Point mutations in a nanobody against a bacterial ATP-binding protein

Target, a bacterial ATP-binding protein: MPMDASEIERRIKAAIPDAEVAIRDLAGDGDHYAATVISEQFRGKSRVQQHQIVYAALQGDMGGALHALALQTSAPE

Starting nanobody, numbered sequentially along the chain: EVQLVESGGGLVQPGGSLRLSCAASGFTLSDSDVIHWVRRAPGKGEELVARIIKLLNLTYYADSVKGRFTISADISKNTAYLQMNSLRVEDTAVYYCARSKYDDDDGYLSFIPDHWGQGTLVTVSS

The two are predicted to dock like this:
Amino acid sequence: MPMDASEIERRIKAAIPDAEVAIRDLAGDGDHYAATVISEQFRGKSRVQQHQIVYAALQGDMGGALHALALQTSAPE
Amino acid sequence: EVQLVESGGGLVQPGGSLRLSCAASGFTLSDSDVIHWVRRAPGKGEELVARIIKLLNLTYYADSVKGRFTISADISKNTAYLQMNSLRVEDTAVYYCARSKYDDDDGYLSFIPDHWGQGTLVTVSS
């Protein structure tokens, strides 16, 4: 199954229920995306720790349908 | 001059074990490198077998190898490994080591390798 923007968002929200997620297809190619993920769970964590949480949620389908992701994470203002 | 060189393949009977090595040369492996093991069996395309990103403390295994294969990387030896236990005939394939990148500055993670080894043949047969 391909992993488009809605599936990326669904997986992130399943693992991080409070997340506010915005996904952009960088080249319109369905292979390269940028994601912004905002969650209170990121407060007090390093950037690497925040990235770990998101990439753990996506790991099972990565490499087949998704070629690359640029990821920005933060806690809510 | 970036190279990945696989070794450790060979002929083994079902139920046996092999340990594959992937030695990096021309660059130093780091915890942010994404190491992939990929295999190609006769009549089949590429199958991602395992992946490790040590900086993110993430490993991945295909369902077909879970519980039997273990990926690891030893940065001090500039080498990644695939331990293959309880081998089956269907594990027969050419196994490739490959590398892609994770950059924690912009959160960029590529799942498409930029460097591949030449492959090592594993044959599981009575």

Nothing here is measured: all structures and effects on binding are a model's predictions.

1. Does Leu58Ile impair the nanobody's binding to the target? Prediction: No, it improves binding. This CDR2 residue keeps its contacts with target Tyr55, Ala56 and Gln59 and adds Gln52, so the differently branched isoleucine may fit the helix better. Elsewhere, binder Arg51 switches its hydrogen bond from target Met62 to Gln59, and the binder's Asp104 backbone bonds to target Arg47, while binder Leu55 and Thr59 lose contacts. This design becomes the template, the best so far, on which the next step builds.

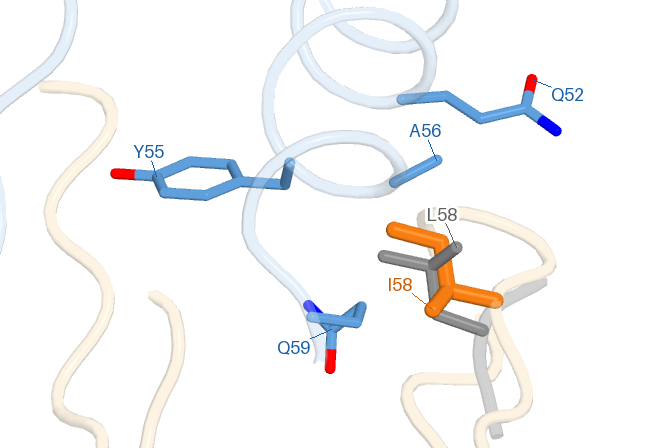
Leu58Ile, with the old side chain gray, the new one orange, and target Gln52, Tyr55, Ala56 and Gln59 blue. Here and below, any dashes link polar atoms that lie close in one sampled model; a bond that most other predictions lack is treated as absent in the text.

2. Is binding increased, decreased or unchanged by Leu109Trp? Prediction: Greatly decreased. In CDR3, leucine rests against target Tyr55 and pairs its backbone with target Leu69. With tryptophan, no reliable binding arrangement emerges, suggesting too little room for its double ring.

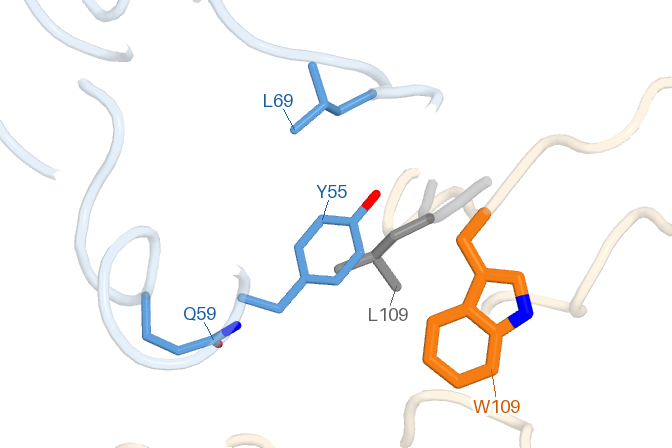
Leu109Trp overlaid on the earlier pose, with target Tyr55, Gln59 and Leu69.

3. How should Asp106Phe bind relative to the template? Prediction: Likely much worse. This CDR3 aspartate only grazes target Arg47, Ala70 and Leu71, yet the variant cannot be placed with confidence. A bulky ring may disturb the loop.

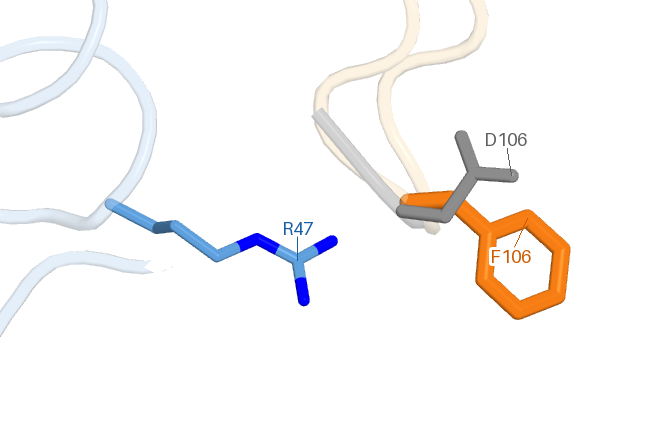
Asp106Phe beside target Arg47.

4. Does Leu55Trp impair binding? Prediction: Yes, severely. Binder Leu55, in CDR2, just brushes target Val48, and tryptophan leaves the complex uncertain. The position may not accommodate a large aromatic group.

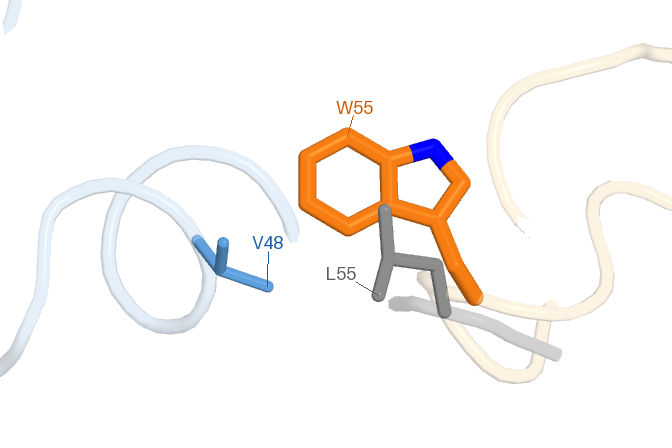
Leu55Trp beside target Val48.

5. Does Arg51Gln increase binding, decrease it or leave it unchanged? Prediction: A large decrease. The CDR2 arginine hydrogen-bonds to target Gln59, whereas glutamine makes no lasting contact, perhaps for lack of reach. The binder's Thr59 backbone picks up a bond to target Gln59, but binder Ile58 loses target Ala56.

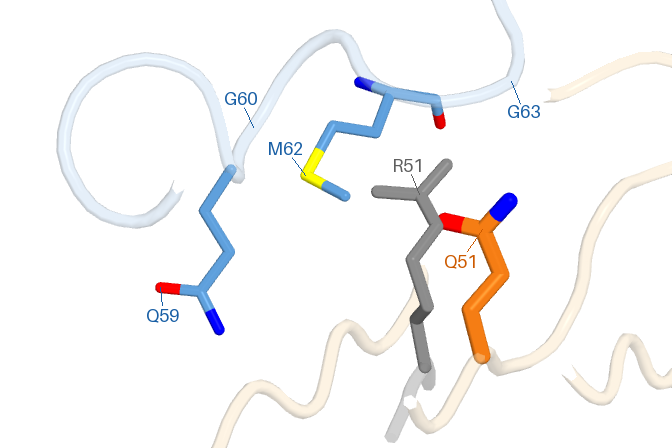
Arg51Gln with target Gln59, Gly60, Met62 and Gly63.

6. What is expected of Phe111Leu compared with the template? Prediction: Likely much weaker binding. The CDR3 phenylalanine lies against target Tyr55, Met62, Leu66 and His67. Leucine keeps the backbone bond to His67 but loses Tyr55 and Leu66, and CDR2 contacts rearrange. A smaller hydrophobic side chain apparently cannot fill this site.

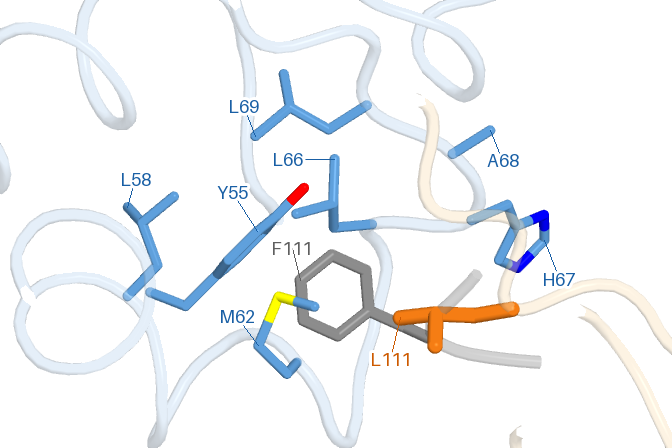
Phe111Leu among target residues including Tyr55, Met62, Leu66 and His67.

7. Does Asp104Glu impair binding? Prediction: No, binding improves. This CDR3 position trades a backbone hydrogen bond to target Arg47 for packing against target Val48. Glutamate keeps the negative charge, and its extra methylene plausibly helps it reach the valine. The variant becomes the template, carrying Leu58Ile and Asp104Glu.

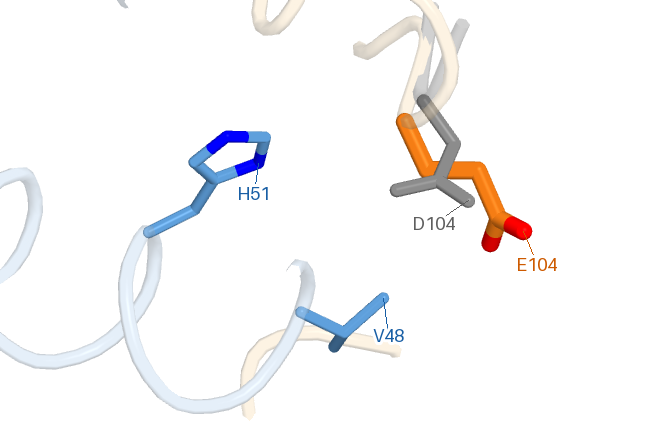
Asp104Glu with target Val48 and His51.

8. Is binding increased, decreased or unchanged by Tyr108Met? Prediction: Decreased. Both side chains at this CDR3 position cover target Ala68 and Ala70, so the cost may be indirect. Binder Tyr102 stops packing against target His51, and binder Glu104 gives up target Val48 for a backbone bond to Arg47.

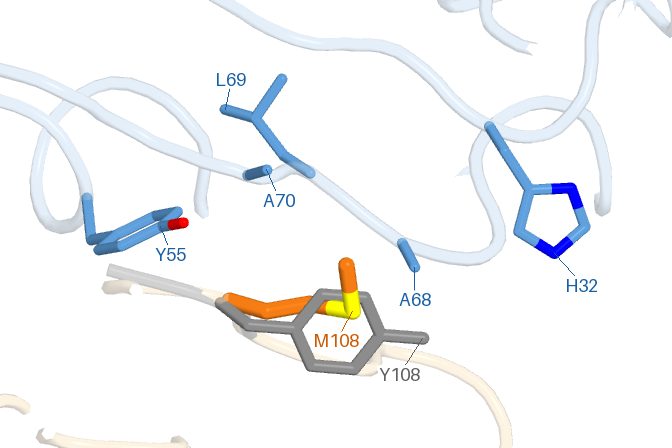
Tyr108Met with target His32, Tyr55, Ala68, Leu69 and Ala70.

9. How should Gly107Asp bind relative to the template? Prediction: Likely far worse. The backbone of this CDR3 glycine hydrogen-bonds to target Tyr55 and to the backbone of target Leu71. Aspartate yields no dependable pose, possibly because so close an approach leaves little space for a side chain.

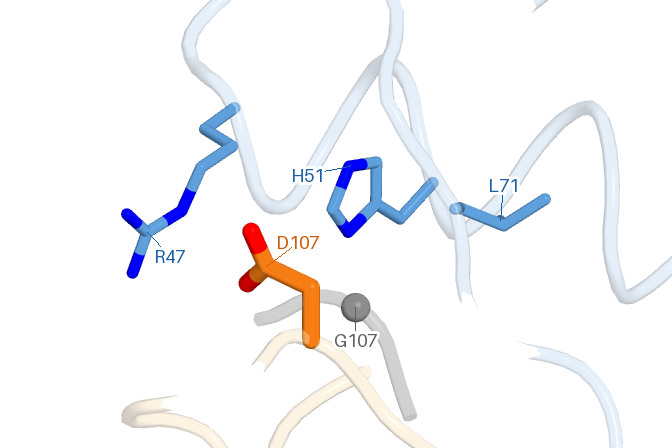
Gly107Asp with target Arg47, His51 and Leu71.

10. Does Arg51His impair binding? Prediction: Yes, greatly. Histidine loses the hydrogen bond to target Gln59 and only skims Met62, while binder Ile58, Tyr60 and Tyr102 each lose some packing. As with glutamine, this suggests that arginine's length or charge matters.

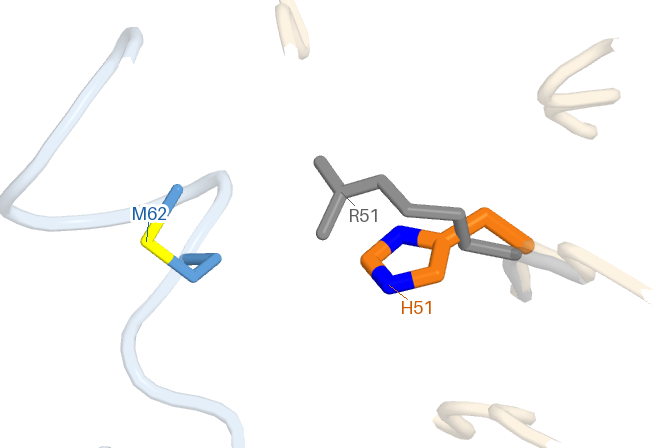
Arg51His near target Met62, with the old binder overlaid on the new pose.

11. Does binding rise, fall or hold with Phe111Glu? Prediction: It falls sharply. The template's ring contacts target Tyr55, Leu66 and His67, whereas the glutamate variant has no convincing placement. Putting a charge into this largely nonpolar site is probably costly, on top of losing the ring.

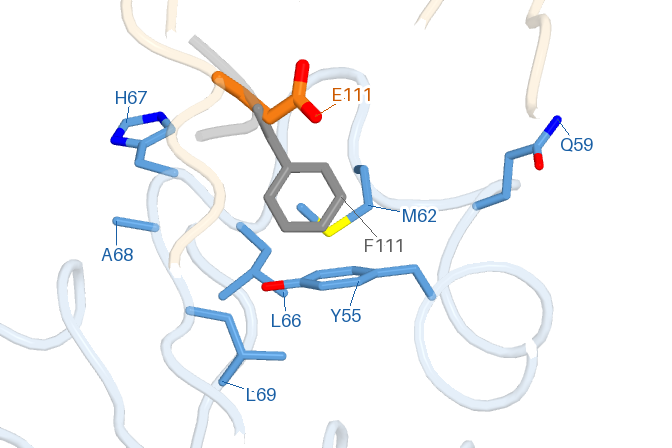
Phe111Glu among target residues including Tyr55, Met62, Leu66 and His67.

12. What is expected of Gly107Glu compared with the template? Prediction: Likely much weaker binding. Glycine's backbone bonds to target Tyr55 and Leu71 give way to an uncertain complex. The longer acid seems no easier to house than aspartate.

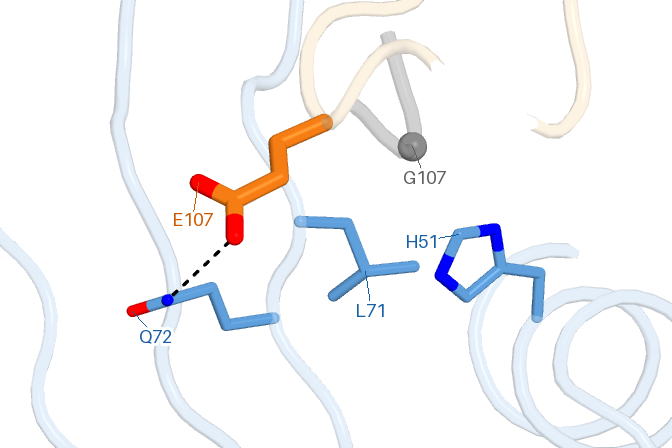
Gly107Glu with target His51, Leu71 and Gln72.

13. Does Gly107Tyr impair binding? Prediction: Yes, severely. Tyrosine keeps the backbone pairing with target Leu71, hydrogen-bonds to Arg47 and lies against Arg47, His51 and Gln72. However, the bond to target Tyr55 disappears, and binder Leu56 and Ile58 lose packing along the target helix. Making room for the ring may displace CDR2, outweighing the new contacts.

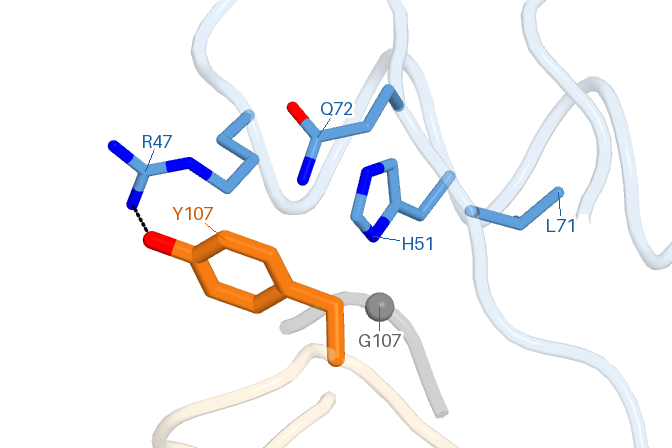
Gly107Tyr with target Arg47, His51, Leu71 and Gln72.

14. Is binding increased, decreased or unchanged by Asp105Met? Prediction: Essentially unchanged. In CDR3, a backbone hydrogen bond to target Arg47 fades to a glancing contact. Neither that bond nor the charge appears essential, and the template keeps Asp105.

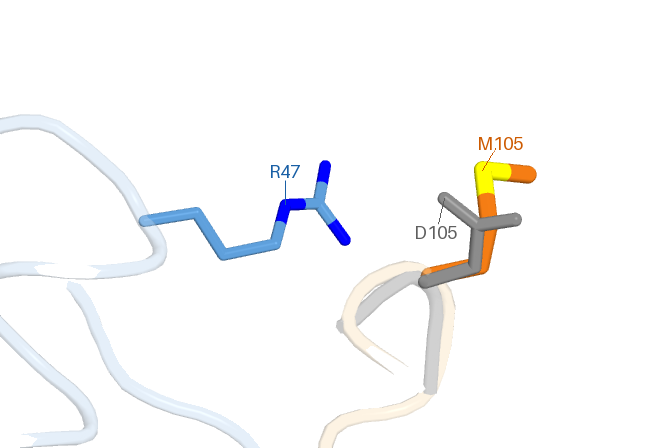
Asp105Met beside target Arg47.

15. How should Asp106Arg bind relative to the template? Prediction: Likely far worse. Aspartate lightly touches target Ala70 and Leu71, whereas arginine finds no stable partner, and binder Leu56 loses target His51. Charge reversal may contribute, but bulk is what this mutation shares with Asp106Phe.

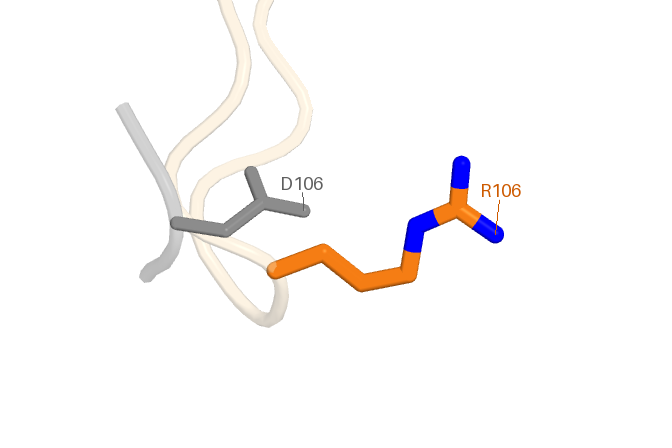
Asp106Arg, with the old binder overlaid on the new pose and no target residue close enough to draw.

16. Does Leu55Tyr impair binding? Prediction: Yes, greatly. Tyrosine settles against target Val48, which leucine hardly reaches, but binder Glu104 loses that contact and bonds to target Arg47 instead. Binder Tyr102 loses packing against target His51, and binder Leu109 its bond to target Tyr55, although binder Tyr108 gains target Leu69. A large ring here may unsettle CDR3, which would also fit the tryptophan result.

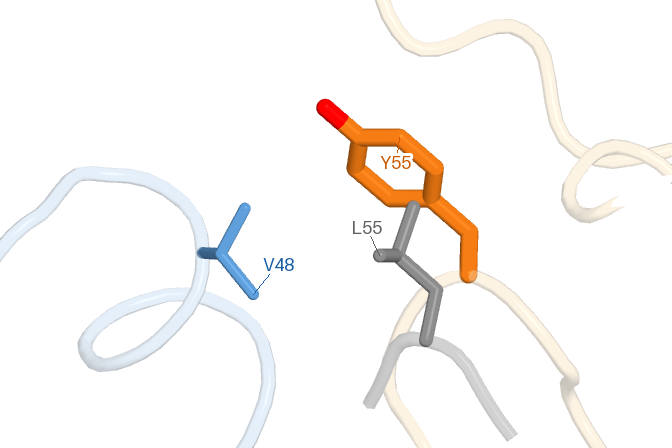
Leu55Tyr beside target Val48.

17. Does binding rise, fall or hold with Asp106Ser? Prediction: It roughly holds. Serine keeps a faint contact with target Leu71 and drops the one with Ala70. Set against phenylalanine and arginine, this suggests that small size matters more here than negative charge. The template keeps Asp106.

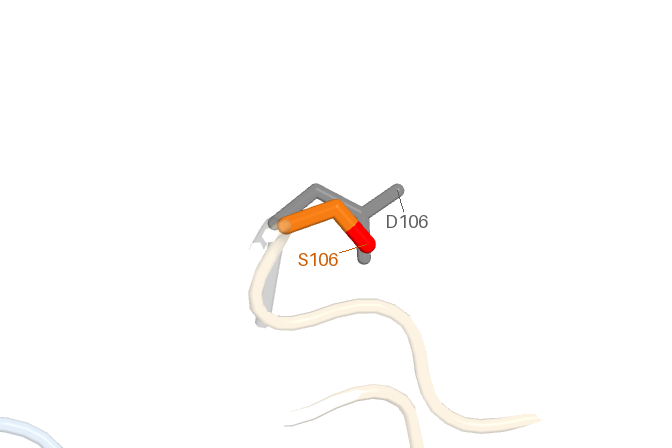
Asp106Ser, with no target residue close enough to draw.

18. What is expected of Leu109Trp on the template that now carries Glu104? Prediction: Likely much weaker binding. Leucine packs against target Tyr55 and makes backbone bonds to it and to Leu69. As in step 2, tryptophan gives no trustworthy pose, again suggesting crowding.

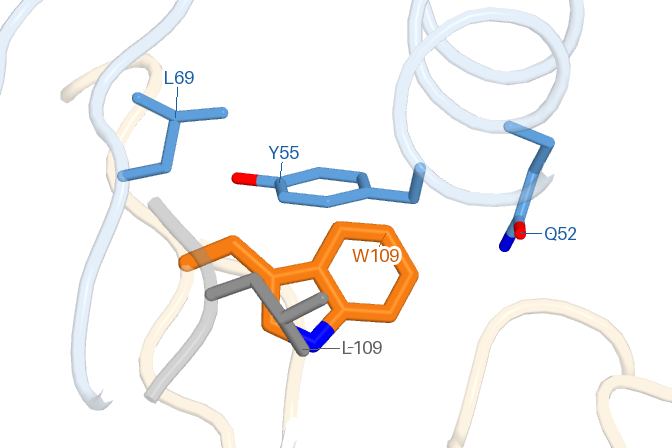
Leu109Trp with target Gln52, Tyr55 and Leu69.

The best design carries Leu58Ile and Asp104Glu. It is predicted to bind far better than the starting nanobody, with moderate confidence in its modelled interface.

Final nanobody: EVQLVESGGGLVQPGGSLRLSCAASGFTLSDSDVIHWVRRAPGKGEELVARIIKLLNITYYADSVKGRFTISADISKNTAYLQMNSLRVEDTAVYYCARSKYDEDDGYLSFIPDHWGQGTLVTVSS

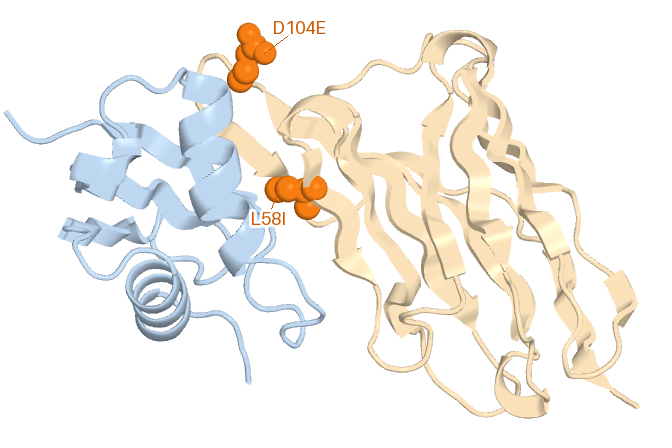
The final complex, with the target pale blue, the binder pale orange, and the Leu58Ile and Asp104Glu side chains as orange spheres.

What does this target want from a binder? The predictions favor a CDR3 whose Gly107, Leu109 and Phe111 pair backbone to backbone with target Leu71, Leu69 and His67, respectively. Among the residues tried, that stretch does best with no side chain at 107, tyrosine at 108, leucine at 109 and a hydrophobic ring at 111. Nearby, glutamate at binder position 104 reaches target Val48.

In CDR2, the predictions favor isoleucine at 58 against the target helix and a long hydrogen-bond donor, arginine, at 51 for target Gln59. Binder Leu56, Tyr60, Tyr102 and Ile112 also line the modelled interface, though no step tests them.

Binder position 105 is predicted to tolerate methionine, and 106 serine, without clear gain. The predictions argue against large aromatics at binder positions 55 and 109, bulk at 106, and replacing Arg51, Gly107 or Phe111.